Researcher: How does a helical minibinder grip a site of small loop residues and exposed backbone, bordered by charged side chains? The target is a bacterial nitroreductase domain-containing protein.

Target sequence: MGEIVMKQNGLMELLKTRRTYRRFDQTKKIPDDAVNDIVRAQQYASCGNNRQPLRYIVVRDEKLVDEIFGITRWAASLPPEQGQPKDGEHPVMFVVVLEDNKLKNAITGTDAGLAISNMTLAAWNHGIGSCIIANVKKDALKELLSIGEEYTVNCVVAFGYPTHKSTIVEVGNDEKLSYYLDDNRDYVVPRKKIEDVVKFM

Starting binder: GSDFDFSDLDEEDVIDIAGFIIDDADVDNMDIEELEAMERELEALIEYFEDNPDGSISPKHREFLIEQLEEKLEKARKLLKKRRQ

Here is the predicted structure of the unmutated complex.
Amino acid sequence: MGEIVMKQNGLMELLKTRRTYRRFDQTKKIPDDAVNDIVRAQQYASCGNNRQPLRYIVVRDEKLVDEIFGITRWAASLPPEQGQPKDGEHPVMFVVVLEDNKLKNAITGTDAGLAISNMTLAAWNHGIGSCIIANVKKDALKELLSIGEEYTVNCVVAFGYPTHKSTIVEVGNDEKLSYYLDDNRDYVVPRKKIEDVVKFM
Amino acid sequence: GSDFDFSDLDEEDVIDIAGFIIDDADVDNMDIEELEAMERELEALIEYFEDNPDGSISPKHREFLIEQLEEKLEKARKLLKKRRQ
């Protein structure tokens, strides 16, 4: 029997360990089966009134990936020598998330969040990290990829195999929420305690 | 407090506010009132960093923040000019 044995990670472990990653091994390509899982995952997301206003461009060509990287900016609150990916640390794939202007409405941003969350979690199930990037030069991106005026760019999602760690630390209400780098250049992400954001009735 | 008075904040907090705006603010989807508020906030942040050259961050980091804030301010002003015509 040639059945594929699917790797099954505990759902809570995937949710806990899927983080924003901003530095990647630029030499490692993402295999086709992982790319296919990533793009399929958006199809499974809930969508308001089932309108399906989102469109996606998957960019894997090395030259185009480099050009898209050049119009993105990363982690602006950090010193640029620490927060901007250096040569060799760039992502290896982008997914451009578009909104069809004929179909989008007030909840299309929520639709995008649900779809992107599915895609980044599916990527993480393959060990592939991601970063959702709103700070991209959208007019330049549309020109680069010949994207027409019938679409609005929502964001780009960067993908690659991470070369740093990212951990959550719980903090109190009076502590700062901004993420930072530790002595190993690994990300530390403060999160509010459950009791500070959840009320049971 | 005034809308955009950063003098009561630690520099680290102002950096965090600037970083959030640079990374996440989507001026293309803002209405006129939101763009006008964003313009004022961007102007105040740029002024803050220009007026505090001896702060705790490196000159290179300060310049990076100013450049990114100015880029977003230029975009917001272009959108406002276009929509007010």

Modeller: All structures and binding effects here are computed, not measured. The binder's first and third helices meet the target loop from Arg73 to Pro80, while its acidic residues reach the target's Lys137, Lys138 and Lys176.

Researcher: What does I15V/D26N do?

Modeller: Predicted affinity is far lower, with no reliable binding pose. In the starting binder, Ile15 in the first helix rests against target Ser77, and loop residue Asp26 forms a salt bridge with target Lys138. The mutations trim one side chain and neutralize the other, but their effects cannot be separated.

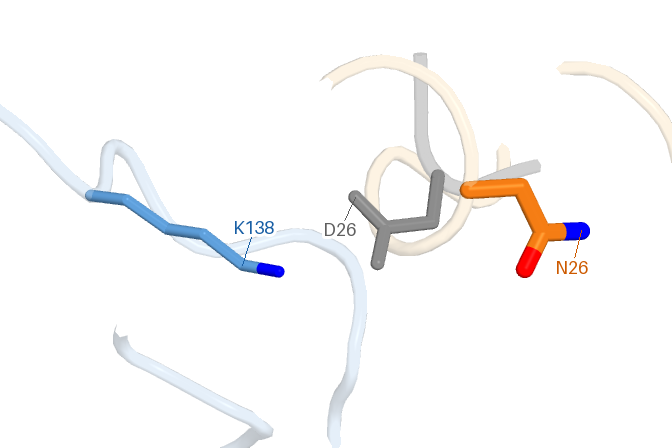
D26N near target Lys138, overlaid on the earlier pose, with the old side chain gray, the new one orange and target residues blue. The close-ups each come from a single predicted structure, whose polar contacts are dashed; a bond that most other predictions lack is treated as absent in the text.

Researcher: And I22V/E71A?

Modeller: The modelled interface deteriorates sharply, leaving the binder's placement uncertain. Its Ile22 normally touches target Ala76 and hydrogen-bonds through the backbone to Asn135, while Glu71 in the third helix pairs with target Lys137. Valine has less reach and alanine has no charge, so either could matter.

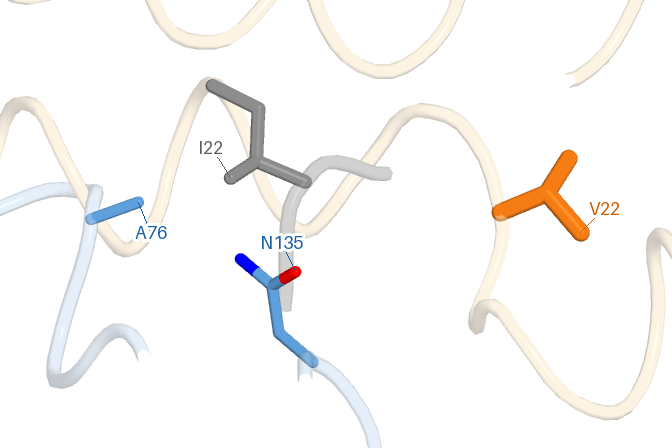
I22V superimposed on the earlier pose, beside target Ala76 and Asn135.

Researcher: How does I15Q/D23I fare?

Modeller: The modelled interaction gets much weaker, and no dependable pose emerges. The binder's Asp23 lies against target Ala75 and Ala76 and hydrogen-bonds to the Ala76 backbone, which isoleucine's side chain cannot do. Glutamine also puts a polar group where Ile15 meets target Ser77.

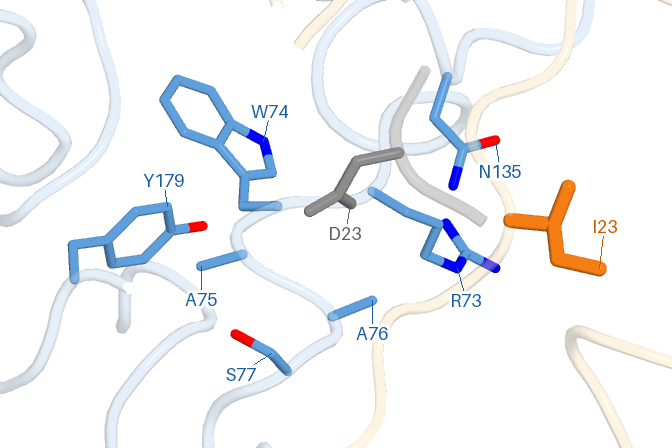
D23I overlaid on the earlier pose, with target Arg73 to Ser77, Asn135 and Tyr179.

Researcher: What about I22L/L65P/E71Q?

Modeller: Predicted affinity is much lower, and the binder has no convincing placement. Its Leu65 only grazes target Ala76, but proline there may disrupt the third helix. Leucine also reshapes position 22 beside Ala76, and glutamine removes the charge facing target Lys137.

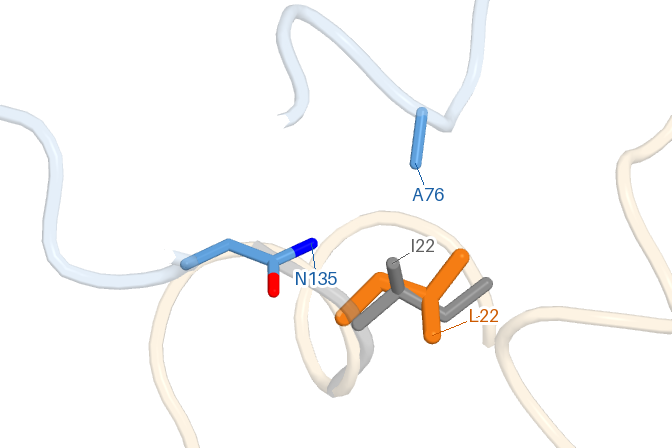
I22L placed on the earlier pose, near target Ala76 and Asn135.

Researcher: What comes of A25L/R40D?

Modeller: The modelled interface improves, and this becomes the working design. Neither binder position, 25 in a loop or 40 in the second helix, holds a steady target contact before or after. Elsewhere, the binder's Leu65 now packs against target Ala76. The benefit may be indirect, through the binder's shape or charge.

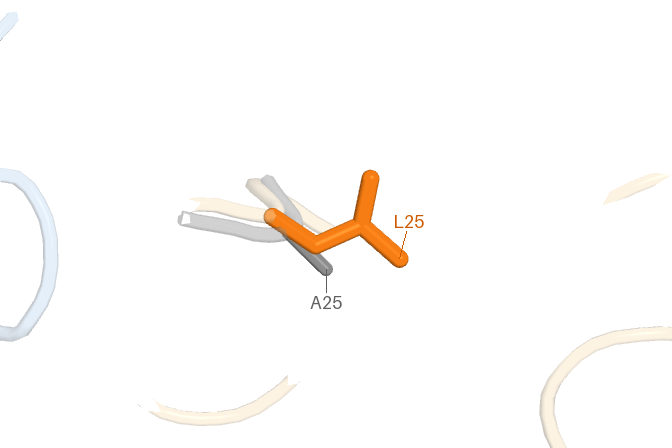
A25L, with no target residue close enough to draw.

Researcher: Does I15V/F64Y alter that?

Modeller: Predicted affinity is essentially unchanged, so neither mutation is kept. The binder's Val15 still meets target Ser77. In the third helix, Phe64 packs against target Ala76, Pro80 and Gln84; tyrosine retains Ala76 and Pro80, reaches Arg73 and hydrogen-bonds to Gln84, without a net benefit.

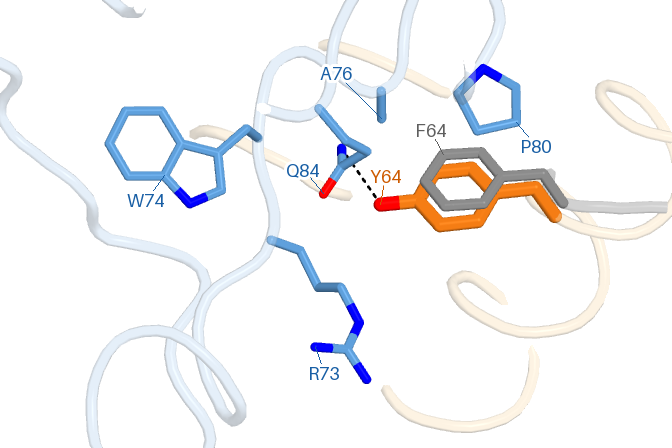
F64Y among target Arg73, Trp74, Ala76, Pro80 and Gln84.

Researcher: And D26N/N29L?

Modeller: The modelled interaction gets stronger, and both mutations join the working design. Binder residue 26 gives up its salt bridge but still lies against target Lys138, and now hydrogen-bonds to the backbone of Val153 and Asn154. An amide can donate as well as accept hydrogen bonds, which may suit that strand. Leu29 brushes target Glu99, Lys104, Thr152 and Asn154, where Asn29 had no steady contact, and the binder's Lys78 gains a salt bridge to target Asp139. D26N also appears in the much weaker I15V/D26N design, so its value may depend on the surrounding sequence.

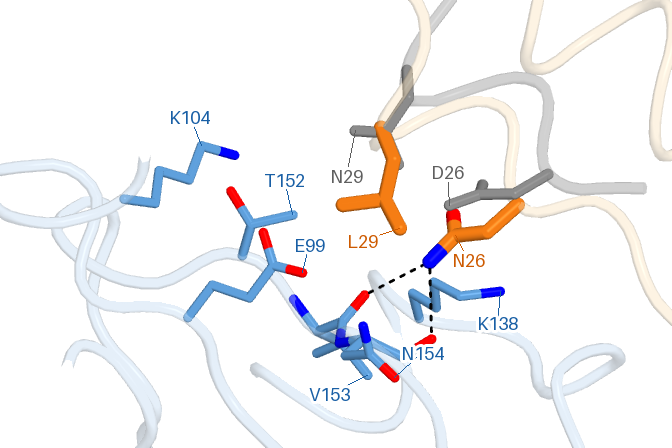
D26N/N29L with target Glu99, Lys104, Lys138 and Thr152 to Asn154.

Researcher: What happens with D23E/K60Y?

Modeller: The modelled interface deteriorates badly, with no trustworthy pose. Glutamate keeps the charge of the binder's Asp23, but its extra length may spoil the hydrogen bond to the target's Ala76 backbone. Tyrosine also puts a bulky ring where the binder's Lys60 touches target Pro80, so the cause stays open.

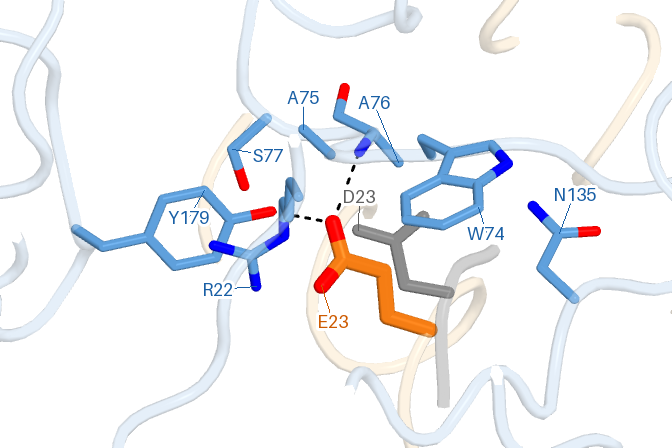
D23E with target Arg22, Trp74 to Ser77, Asn135 and Tyr179.

Researcher: How about E12L/F64Y?

Modeller: Predicted affinity is lower. In the first helix, Glu12 lies against target Lys176, a contact that leucine loses. Tyr64 again hydrogen-bonds to target Gln84, but both it and the binder's Gln68 leave Arg73. The Lys78 salt bridge goes too, although Ile22 regains its backbone bond to target Asn135. Since F64Y appears in an earlier neutral design, losing a polar partner for Lys176 is a plausible cause.

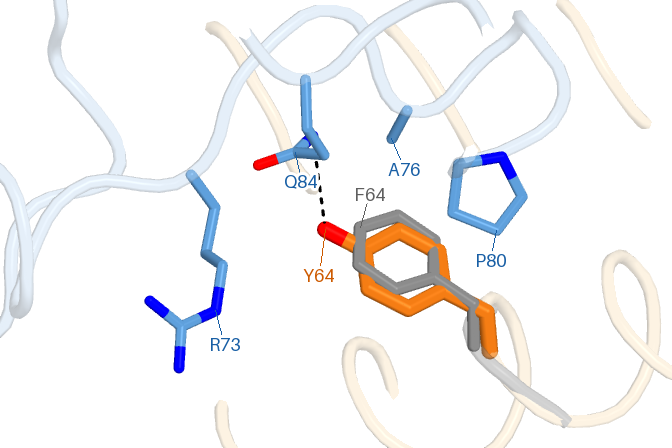
F64Y beside target Arg73, Ala76, Pro80 and Gln84.

Researcher: What is the effect of D10S/D28E?

Modeller: The modelled interaction stays about as strong, and the working design stands. Binder loop position 10 only skims target Lys176 either way. Glu28 packs against target Lys138, which Asp28 merely grazes, but also brings its negative charge near Asp139, whose bridge to the binder's Lys78 disappears. These effects may cancel.

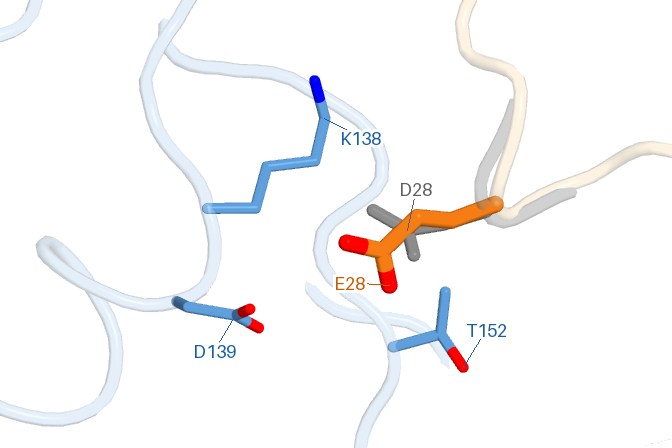
D28E near target Lys138, Asp139 and Thr152.

Researcher: And E12D/F64M/K75L?

Modeller: The modelled interaction gets weaker. The binder's Met64 keeps target Ala76 and Pro80 but loses Arg73, and Leu75 forfeits the salt bridge from Lys75 to target Asp139. Asp12 does pair with target Lys176, Asp28 with Lys138 and Glu71 with Arg73, while Asn26 trades packing on Lys138 for a hydrogen bond. The lost ring and lysine may outweigh these gains.

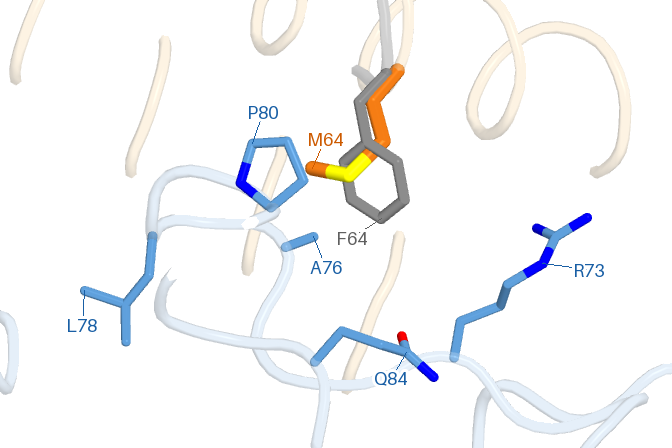
F64M with target Arg73, Ala76, Leu78, Pro80 and Gln84.

Researcher: Where does E12L/I15F land?

Modeller: Predicted affinity is far lower. The binder's Leu12 again loses target Lys176. Phe15 touches target Ser77 as isoleucine does, so the contacts alone don't explain the size of the drop, though a large ring may fit poorly against this loop.

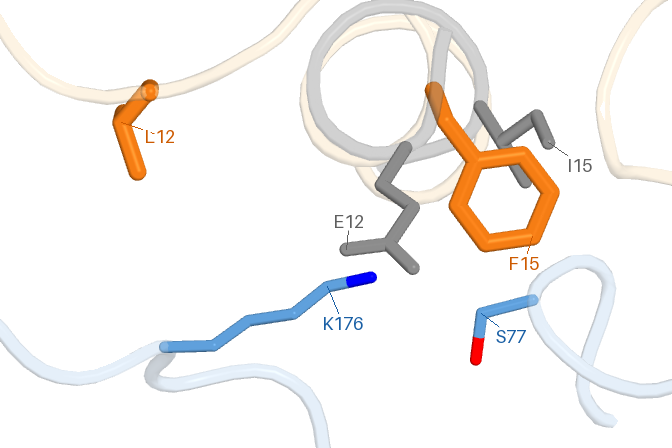
E12L/I15F with target Ser77 and Lys176.

Researcher: What does D16T/G19S do?

Modeller: The modelled interface holds roughly level, so neither is retained. In the first helix, Thr16 preserves Asp16's hydrogen bond to target Ser178. Ser19 packs against target Ala76 and Ser77, which glycine hardly reaches. Meanwhile the binder's Phe64 gains target Gln84 and Ile15 loses Ser77, suggesting that packing is merely redistributed.

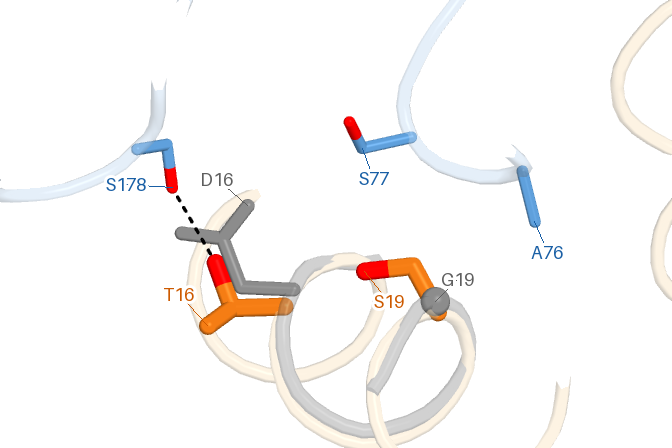
D16T/G19S with target Ala76, Ser77 and Ser178.

Researcher: And E12K/N26G?

Modeller: The modelled interaction gets far weaker, and the pose becomes unreliable. Replacing the binder's Glu12 with lysine sets a positive charge near target Lys176. Glycine removes the Asn26 side chain from between target Lys138 and the Val153 and Asn154 backbone. Either could be costly.

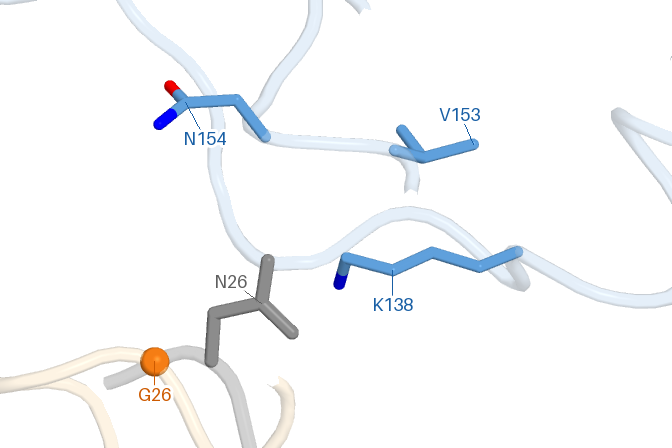
N26G overlaid on the earlier pose, with target Lys138, Val153 and Asn154.

Researcher: What about D8K/E12S/I15V?

Modeller: Predicted affinity is higher, and all three enter the working design. The binder's Ser12 hydrogen-bonds to target Lys176, where glutamate only packed, and Asp16 gains a salt bridge to that lysine. Val15 keeps target Ser77, loop position 8 has no steady contact before or after, and the Lys78 bridge is lost. Better polar pairing around Lys176 may explain the gain, though no mutation is isolated.

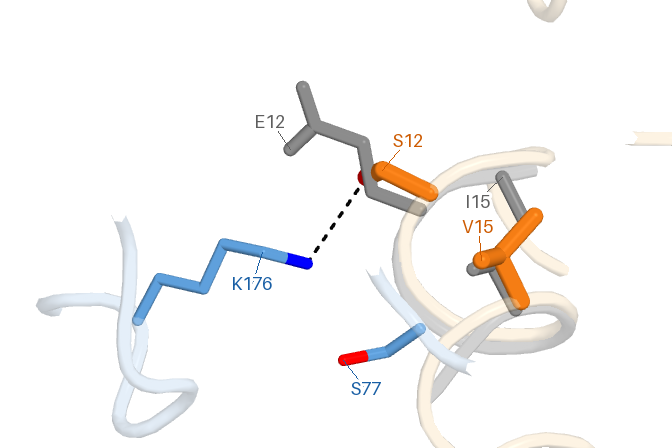
E12S/I15V with target Ser77 and Lys176.

Researcher: Which design is best overall?

Modeller: This last one, combining D8K/E12S/I15V/A25L/D26N/N29L/R40D. Its modelled interface is confidently placed, and its predicted affinity is far higher than at the start.

Final binder: GSDFDFSKLDESDVVDIAGFIIDDLNVDLMDIEELEAMEDELEALIEYFEDNPDGSISPKHREFLIEQLEEKLEKARKLLKKRRQ

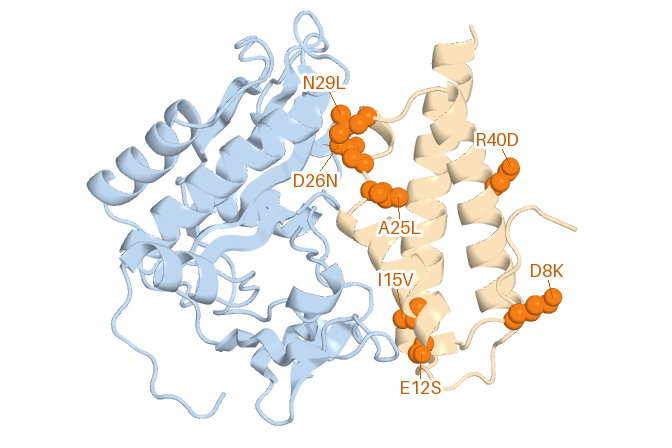
The whole final complex, with the target pale blue, the binder pale orange and side chains that differ from the start as orange spheres.

Researcher: So what does this target want from a binder?

Modeller: The predictions favor close packing around the target's Ala76 loop, from the binder's Ile22, Leu65, His61 and an aromatic ring at 64, with valine or isoleucine at 15 against Ser77. Asp23 and His61 hydrogen-bond to that loop's backbone, Asn26 to the nearby strand, and Gln68 to target Asn135. Around this core, they favor Ser12, Asp13 and Asp16 facing target Lys176, Glu71 facing Lys137, and Lys75 facing Asp139.

Designs fare worse with leucine or lysine at binder position 12, phenylalanine or glutamine at 15, glycine at 26, proline at 65, replacements at 22 or 23, or lost charges at 71 or 75. Each comes with other mutations, so these cautions are inferences.